# Nanobody mutations against Mini-ribonuclease 3

A tyrosine on a helix of Mini-ribonuclease 3, from a Clostridiales bacterium, sits at the centre of this site, ringed by side chains of the starting nanobody. All structures and binding outcomes here come from calculation, and none has been measured.

Target sequence: MSCKASAPALAYLGDAVITLFARRFLLSLGIENPAVCSEESLLFVTATAQSAAYENIKDTLTQKEADIYRLGRNAKLTTPKSSTPLEYHRATGFEAIFGYLDSIGDTARAKELFSLAYSGVMEYIRTRHMVSYEINEAL

Starting nanobody: EVQLVESGGGQVETGGSLRLSCQASGSISGILLMAWFRQRPGKEREFVATILIANGGTTYGSSVKGRFTISRDNAKSTVYLQMNSLKPEDTAVYYCYALKASSGSWGQGTQVTVSS

Backbone model:
Amino acid sequence: MSCKASAPALAYLGDAVITLFARRFLLSLGIENPAVCSEESLLFVTATAQSAAYENIKDTLTQKEADIYRLGRNAKLTTPKSSTPLEYHRATGFEAIFGYLDSIGDTARAKELFSLAYSGVMEYIRTRHMVSYEINEAL
Amino acid sequence: EVQLVESGGGQVETGGSLRLSCQASGSISGILLMAWFRQRPGKEREFVATILIANGGTTYGSSVKGRFTISRDNAKSTVYLQMNSLKPEDTAVYYCYALKASSGSWGQGTQVTVSS
């Protein structure tokens, strides 16, 4: 629906969107062990990871997406003990982008931004888990 | 851009130990993890160990678990690989790796040779 939701509410929704995309990615690699999935998910869903992921896409955002990011980043929220205030605020802005795109049904844009934001993380996970598999397939 | 410099490689007898070091410099803000990979003669590069910067969590490849230990200093710019009970099969070029969300960076590698 249109963007009447607050930036914190959009970040709440965006958290679920990012988590869904991350889990789909991990499953697509055949990662079925819950403990391994949980460890790998930390590269997507922690405030530290999301703050870093924002840096990859900040220059590719539309004006609306950038406005949503700033509203989420500037929201007055209590910072969790496990992250710095800066990381937490940046992660909130990052998540709000995905919540916004989901709320307007723009799944294609959300997937595009996810892939750009986490390109290094996704490549690392592929390298770590698929190097032996790819070699066997080539034979 | 992240620059990685490995050191500590060399020749050692079977059963011996070596400690590798990797210092990260440059744009080190935003590094999510550091890792060691190795390339044995005639083989593809393979995973050895990872340490997460945020919580210090470690993961090891099955062939080195129990013998190798990855760690980092309090400054969070240097990681180590303590390699114990070395075997000829551990002979490889060992590469340091640092992951940022956008991409990974590789060191130039350091040679470890384990003689019988």

Numbering runs sequentially along each chain, not by an antibody scheme. The tyrosine, target Y124, lies against binder L33, F37, Y97 and L99 and hydrogen-bonds with binder T50. Each variant is made from the working design, the best so far, and compared with it.

## A54G

Binder A54, in CDR2, has no steady contact with the target. With glycine there, computed binding goes up, and A54G enters the working design. G54 makes no steady contact either, so contacts do not explain the gain.

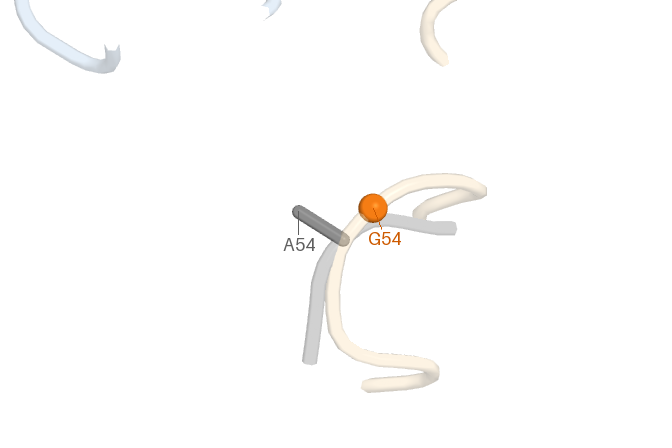
A54G, with no target residue near enough to draw; close-ups show old side chains in gray, new ones in orange and target residues in blue. Dashes in these pictures mark polar contacts in a single prediction; only those that persist from model to model count as bonds in the text.

## L52K and Y97L

Binder L52 in CDR2 grazes target L43, while Y97 in CDR3 rests on target Y124. The variant ranks lower and is dropped. K52 forms a salt bridge with target E39 and L97 still meets Y124, but binder T59 leaves target R128. This pair alone cannot show which mutation is responsible.

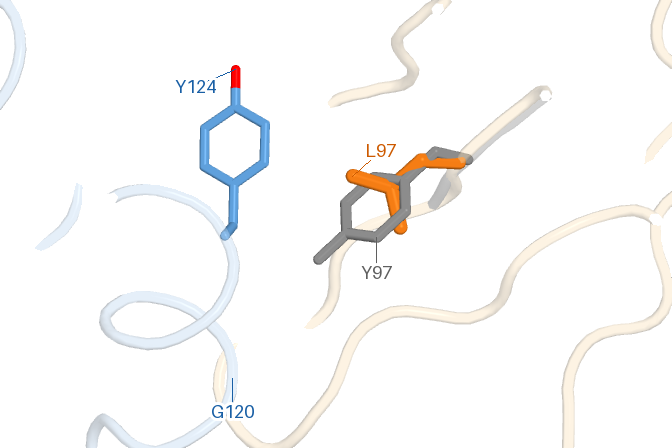
Y97L with target G120 and Y124.

## Y97L and S103H

Both mutations fall in CDR3, where Y97 contacts target Y124 and S103 brushes target G120. The calculation disfavors the pair. L97 and H103 keep the same partners, so the contacts offer no clear explanation.

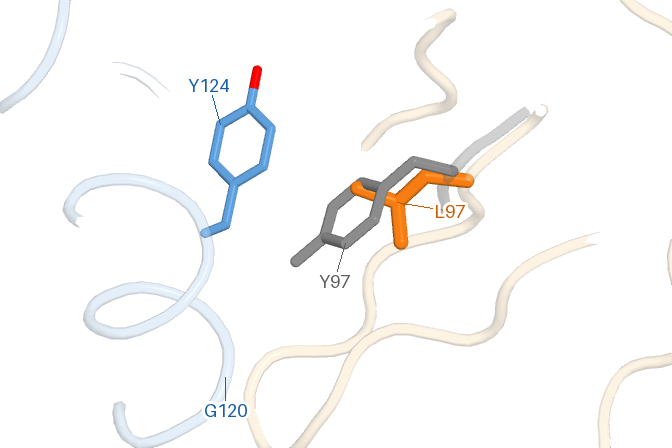
Y97L beside target G120 and Y124.

## L33Y

Binder L33, in CDR1, sits against target L43 and Y124. Computed binding goes down sharply with tyrosine. The model cannot place this nanobody reliably; the larger, more polar ring may not fit where leucine does.

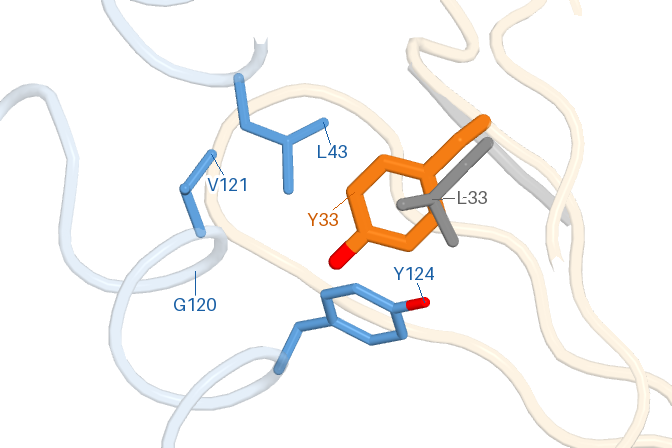
L33Y with target L43, G120, V121 and Y124.

## A101L

In CDR3, A101 nestles against target A52 and A53, and its backbone hydrogen-bonds to that of target S119, G120 and V121. The leucine variant ranks far lower. No dependable binding geometry emerges, plausibly because a loop lying this close has no room for extra bulk.

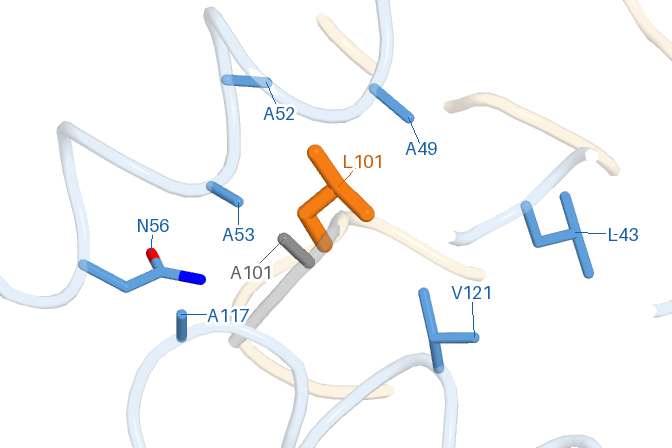
A101L with nearby target residues, including A52, A53, N56 and V121.

## L32Y and A101H

Binder L32 in CDR1 contacts target T48, and A101 holds its close position by target A52 and A53. Together the mutations are predicted to be very harmful. Y32 meets target A52 and V121, while H101 lies against target E55 and hydrogen-bonds to N56. The backbone bonds from position 101 to target residues 119–121 disappear, suggesting a displaced loop, though either mutation could contribute.

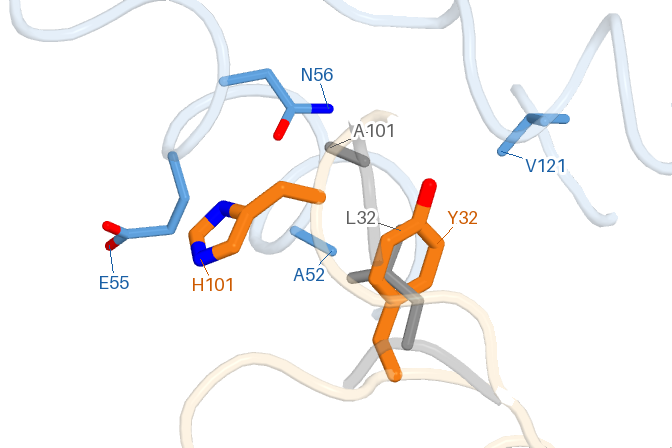
A101H and L32Y with target A52, E55, N56 and V121, the old binder overlaid on the new pose.

## Y97L

Binder Y97, a neighbour of target Y124, now changes alone. Computed binding goes down. Leucine still reaches Y124, so the aromatic ring probably provides a better packing surface. This mutation may account for some of the loss in both earlier pairs containing it.

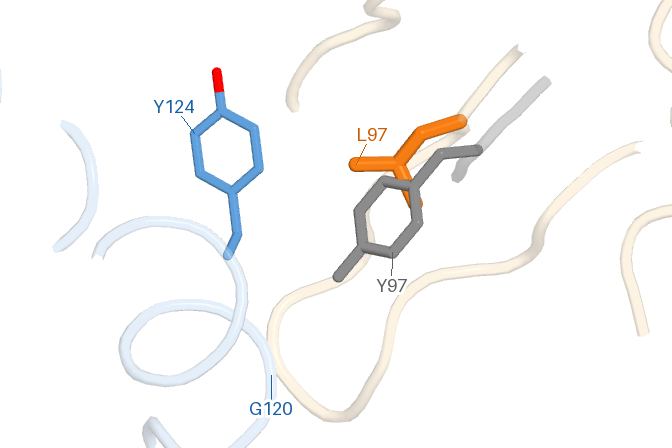
Y97L next to target G120 and Y124.

## S102F

In CDR3, S102 touches target N56 and makes backbone hydrogen bonds with target S119 and G120. The calculation favors phenylalanine, and S102F joins A54G in the working design. F102 keeps the N56 contact and reaches target L116, while binder A35 and T50 settle against Y124. Covering the hydrophobic L116 may outweigh the lost backbone bonds.

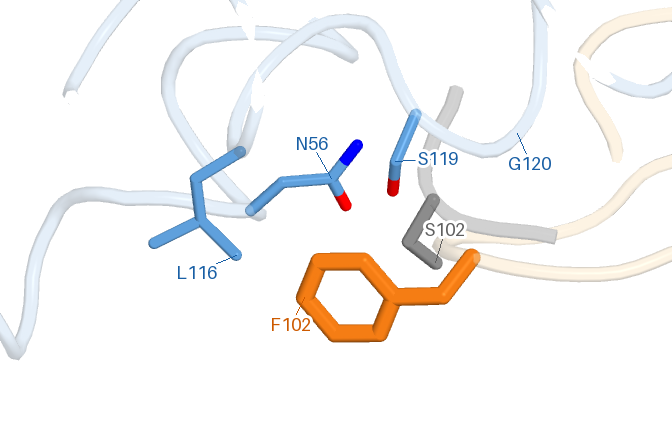
S102F with target N56, L116, S119 and G120.

## T59Q and F102L

Binder T59, in CDR2, only skims target E39 and R128, whereas F102 lies on N56 and L116. The variant ranks far lower. Q59 hydrogen-bonds to both E39 and R128, but L102 no longer rests on L116. Losing that hydrophobic contact is a plausible cause, although the two mutations are not separated.

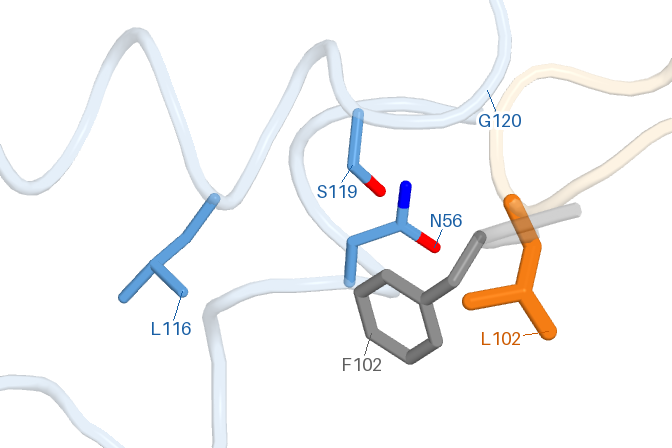
F102L with target N56, L116, S119 and G120.

## A101G

In the current working design, binder A101 has only slight contact with target N56 and G120. Removing its methyl group is predicted to be harmless but brings no clear gain, so alanine stays. G101 makes the same light contacts, suggesting that the methyl contributes little here.

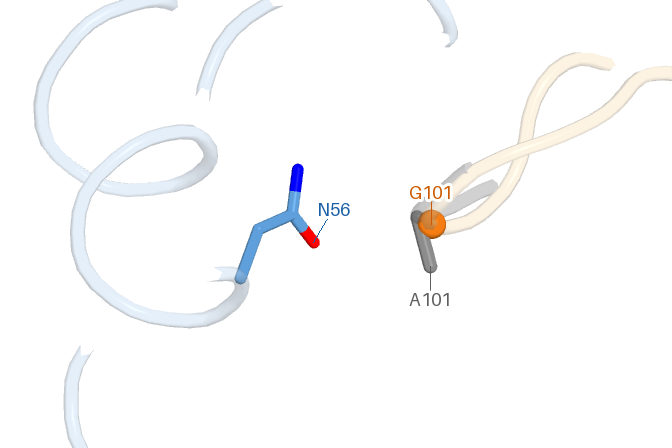
A101G with target N56.

## G54T

Binder G54 now lies just within reach of target T48 and E87. Threonine is strongly disfavored by the calculation. T54 presses on T48, while binder F102 loses L116 and binder A35 and T50 no longer pack against Y124. A branched residue here may shift the whole nanobody; a need for little bulk would also fit glycine outranking alanine.

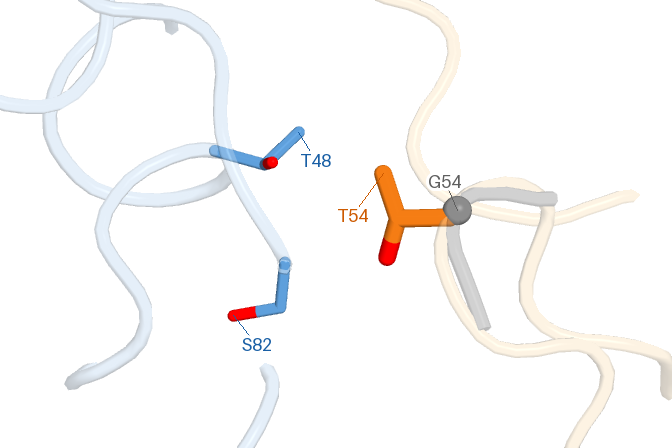
G54T with target T48 and S82, the old binder overlaid on the new pose.

## T59R

Arginine replaces binder T59, which lightly touches target E39 and R128. Computed binding goes down. R59 forms salt bridges with target E39 and E40 but also brings its positive charge close to R128. Repulsion, along with the cost of stripping water from charged groups, may exceed what the bridges provide.

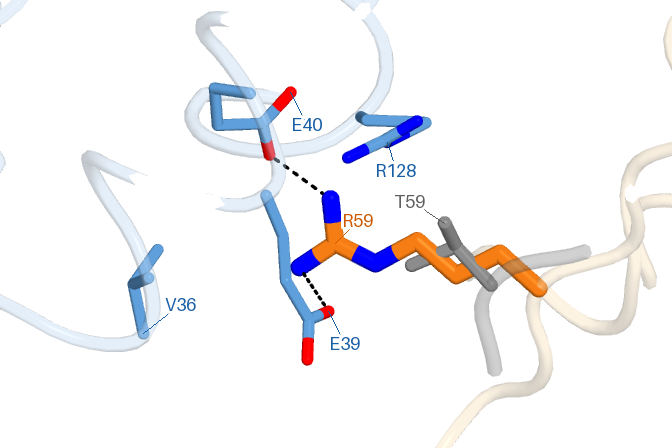
T59R with target V36, E39, E40 and R128.

## Y97L and G104K

Binder Y97 leans on target Y124, and G104, also in CDR3, grazes target E123. The pair ranks far lower. Its modelled placement is too uncertain to read contacts from. The drop exceeds that of Y97L alone in an earlier working design, hinting that lysine adds a penalty.

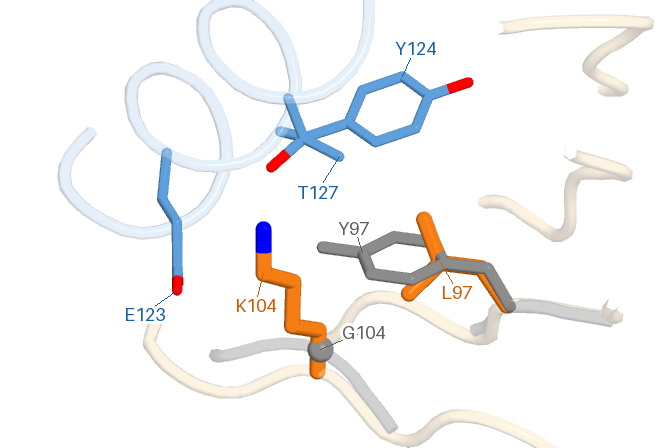
Y97L and G104K with target E123, Y124 and T127, the variant overlaid on the earlier design's pose.

## F102H

Binder F102 spans target N56 and L116. Swapping it for histidine is predicted to be very harmful. H102 only brushes target N56, S119 and G120 and loses L116. As the leucine-containing variant also hints, this position seems to need a side chain both large and hydrophobic enough to cover L116.

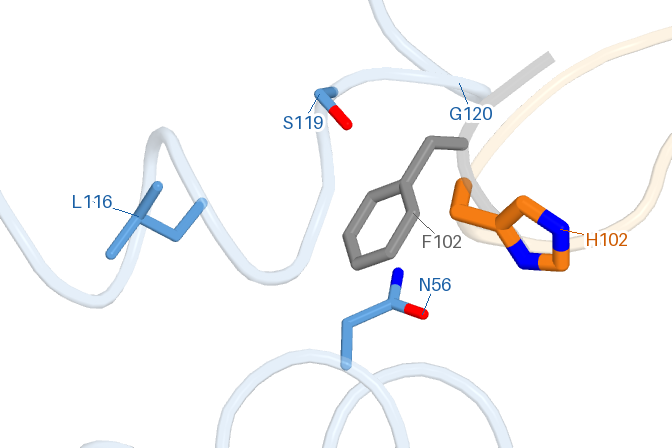
F102H with target N56, L116, S119 and G120.

## L33W and L52P

In the working design, binder L33 contacts target Y124 and binder L52 contacts target L43. Computed binding goes down steeply with these mutations, and no reliable complex is found. Tryptophan may crowd Y124, proline may distort CDR2, or both.

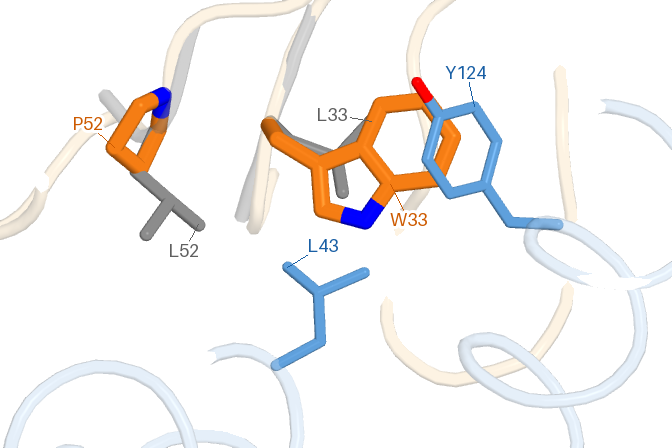
L33W and L52P with target L43 and Y124, the variant overlaid on the earlier design's pose.

## L33G

This mutation removes the side chain that binder L33 sets against target Y124. The calculation strongly disfavors it and leaves the nanobody's placement uncertain. Glycine probably leaves a hole where the aromatic replacements are too large, pointing to a space of about leucine's size.

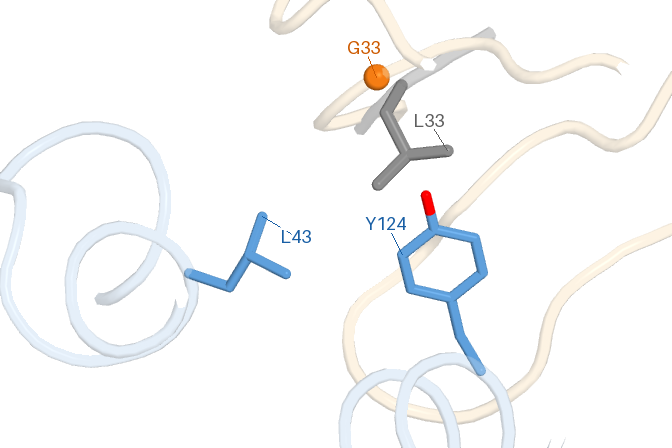
L33G with target L43 and Y124.

## T50V and A101G

Binder T50, in CDR2, both touches and hydrogen-bonds to target Y124, while A101 skims target N56 and G120. The variant ranks higher, and both mutations are kept. V50 stays against Y124 without the hydrogen bond, and G101 remains in light contact. Binder F102 and G104 gain backbone hydrogen bonds to target G120 and E123, respectively.

Valine resembles threonine with a methyl in place of the hydroxyl, which may suit the largely nonpolar surroundings of Y124. Since A101G alone changes little, the gain probably comes from T50V or from the two acting together.

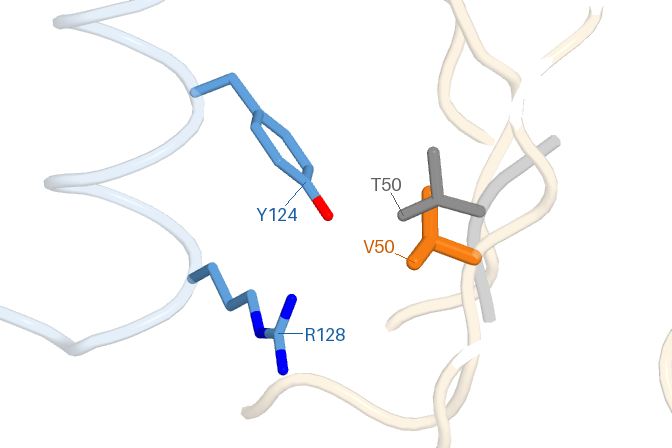
T50V with target Y124 and R128.

## A54G, S102F, T50V and A101G together

The best design overall carries these four mutations. It ranks far higher than the starting nanobody, and its interface is predicted with confidence.

Final nanobody: EVQLVESGGGQVETGGSLRLSCQASGSISGILLMAWFRQRPGKEREFVAVILIGNGGTTYGSSVKGRFTISRDNAKSTVYLQMNSLKPEDTAVYYCYALKGFSGSWGQGTQVTVSS

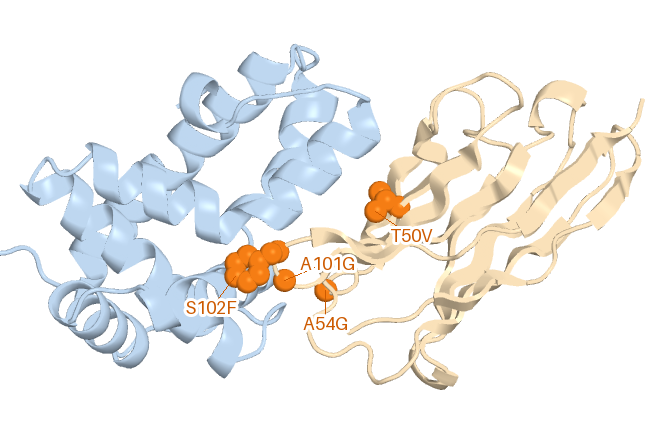
The final complex, with the target pale blue, the binder pale orange and side chains that differ from the start as orange spheres.

## What the target wants from a binder

The predictions favor a hydrophobic collar around target Y124, formed by leucine at binder position 33, an aromatic ring at 97, valine at 50 and the unvaried framework residue F37. They also favor a second anchor, phenylalanine at 102, reaching target N56 and L116. Binder positions 54 and 101 do best when small: glycine at 54, and glycine or alanine at 101.

The calculation disfavors making position 33 much larger or smaller, adding bulk at 54 or 101, and replacing the rings at 97 or 102. Positive charges aimed at target E39 are also unpromising, since both variants that form a salt bridge there rank lower.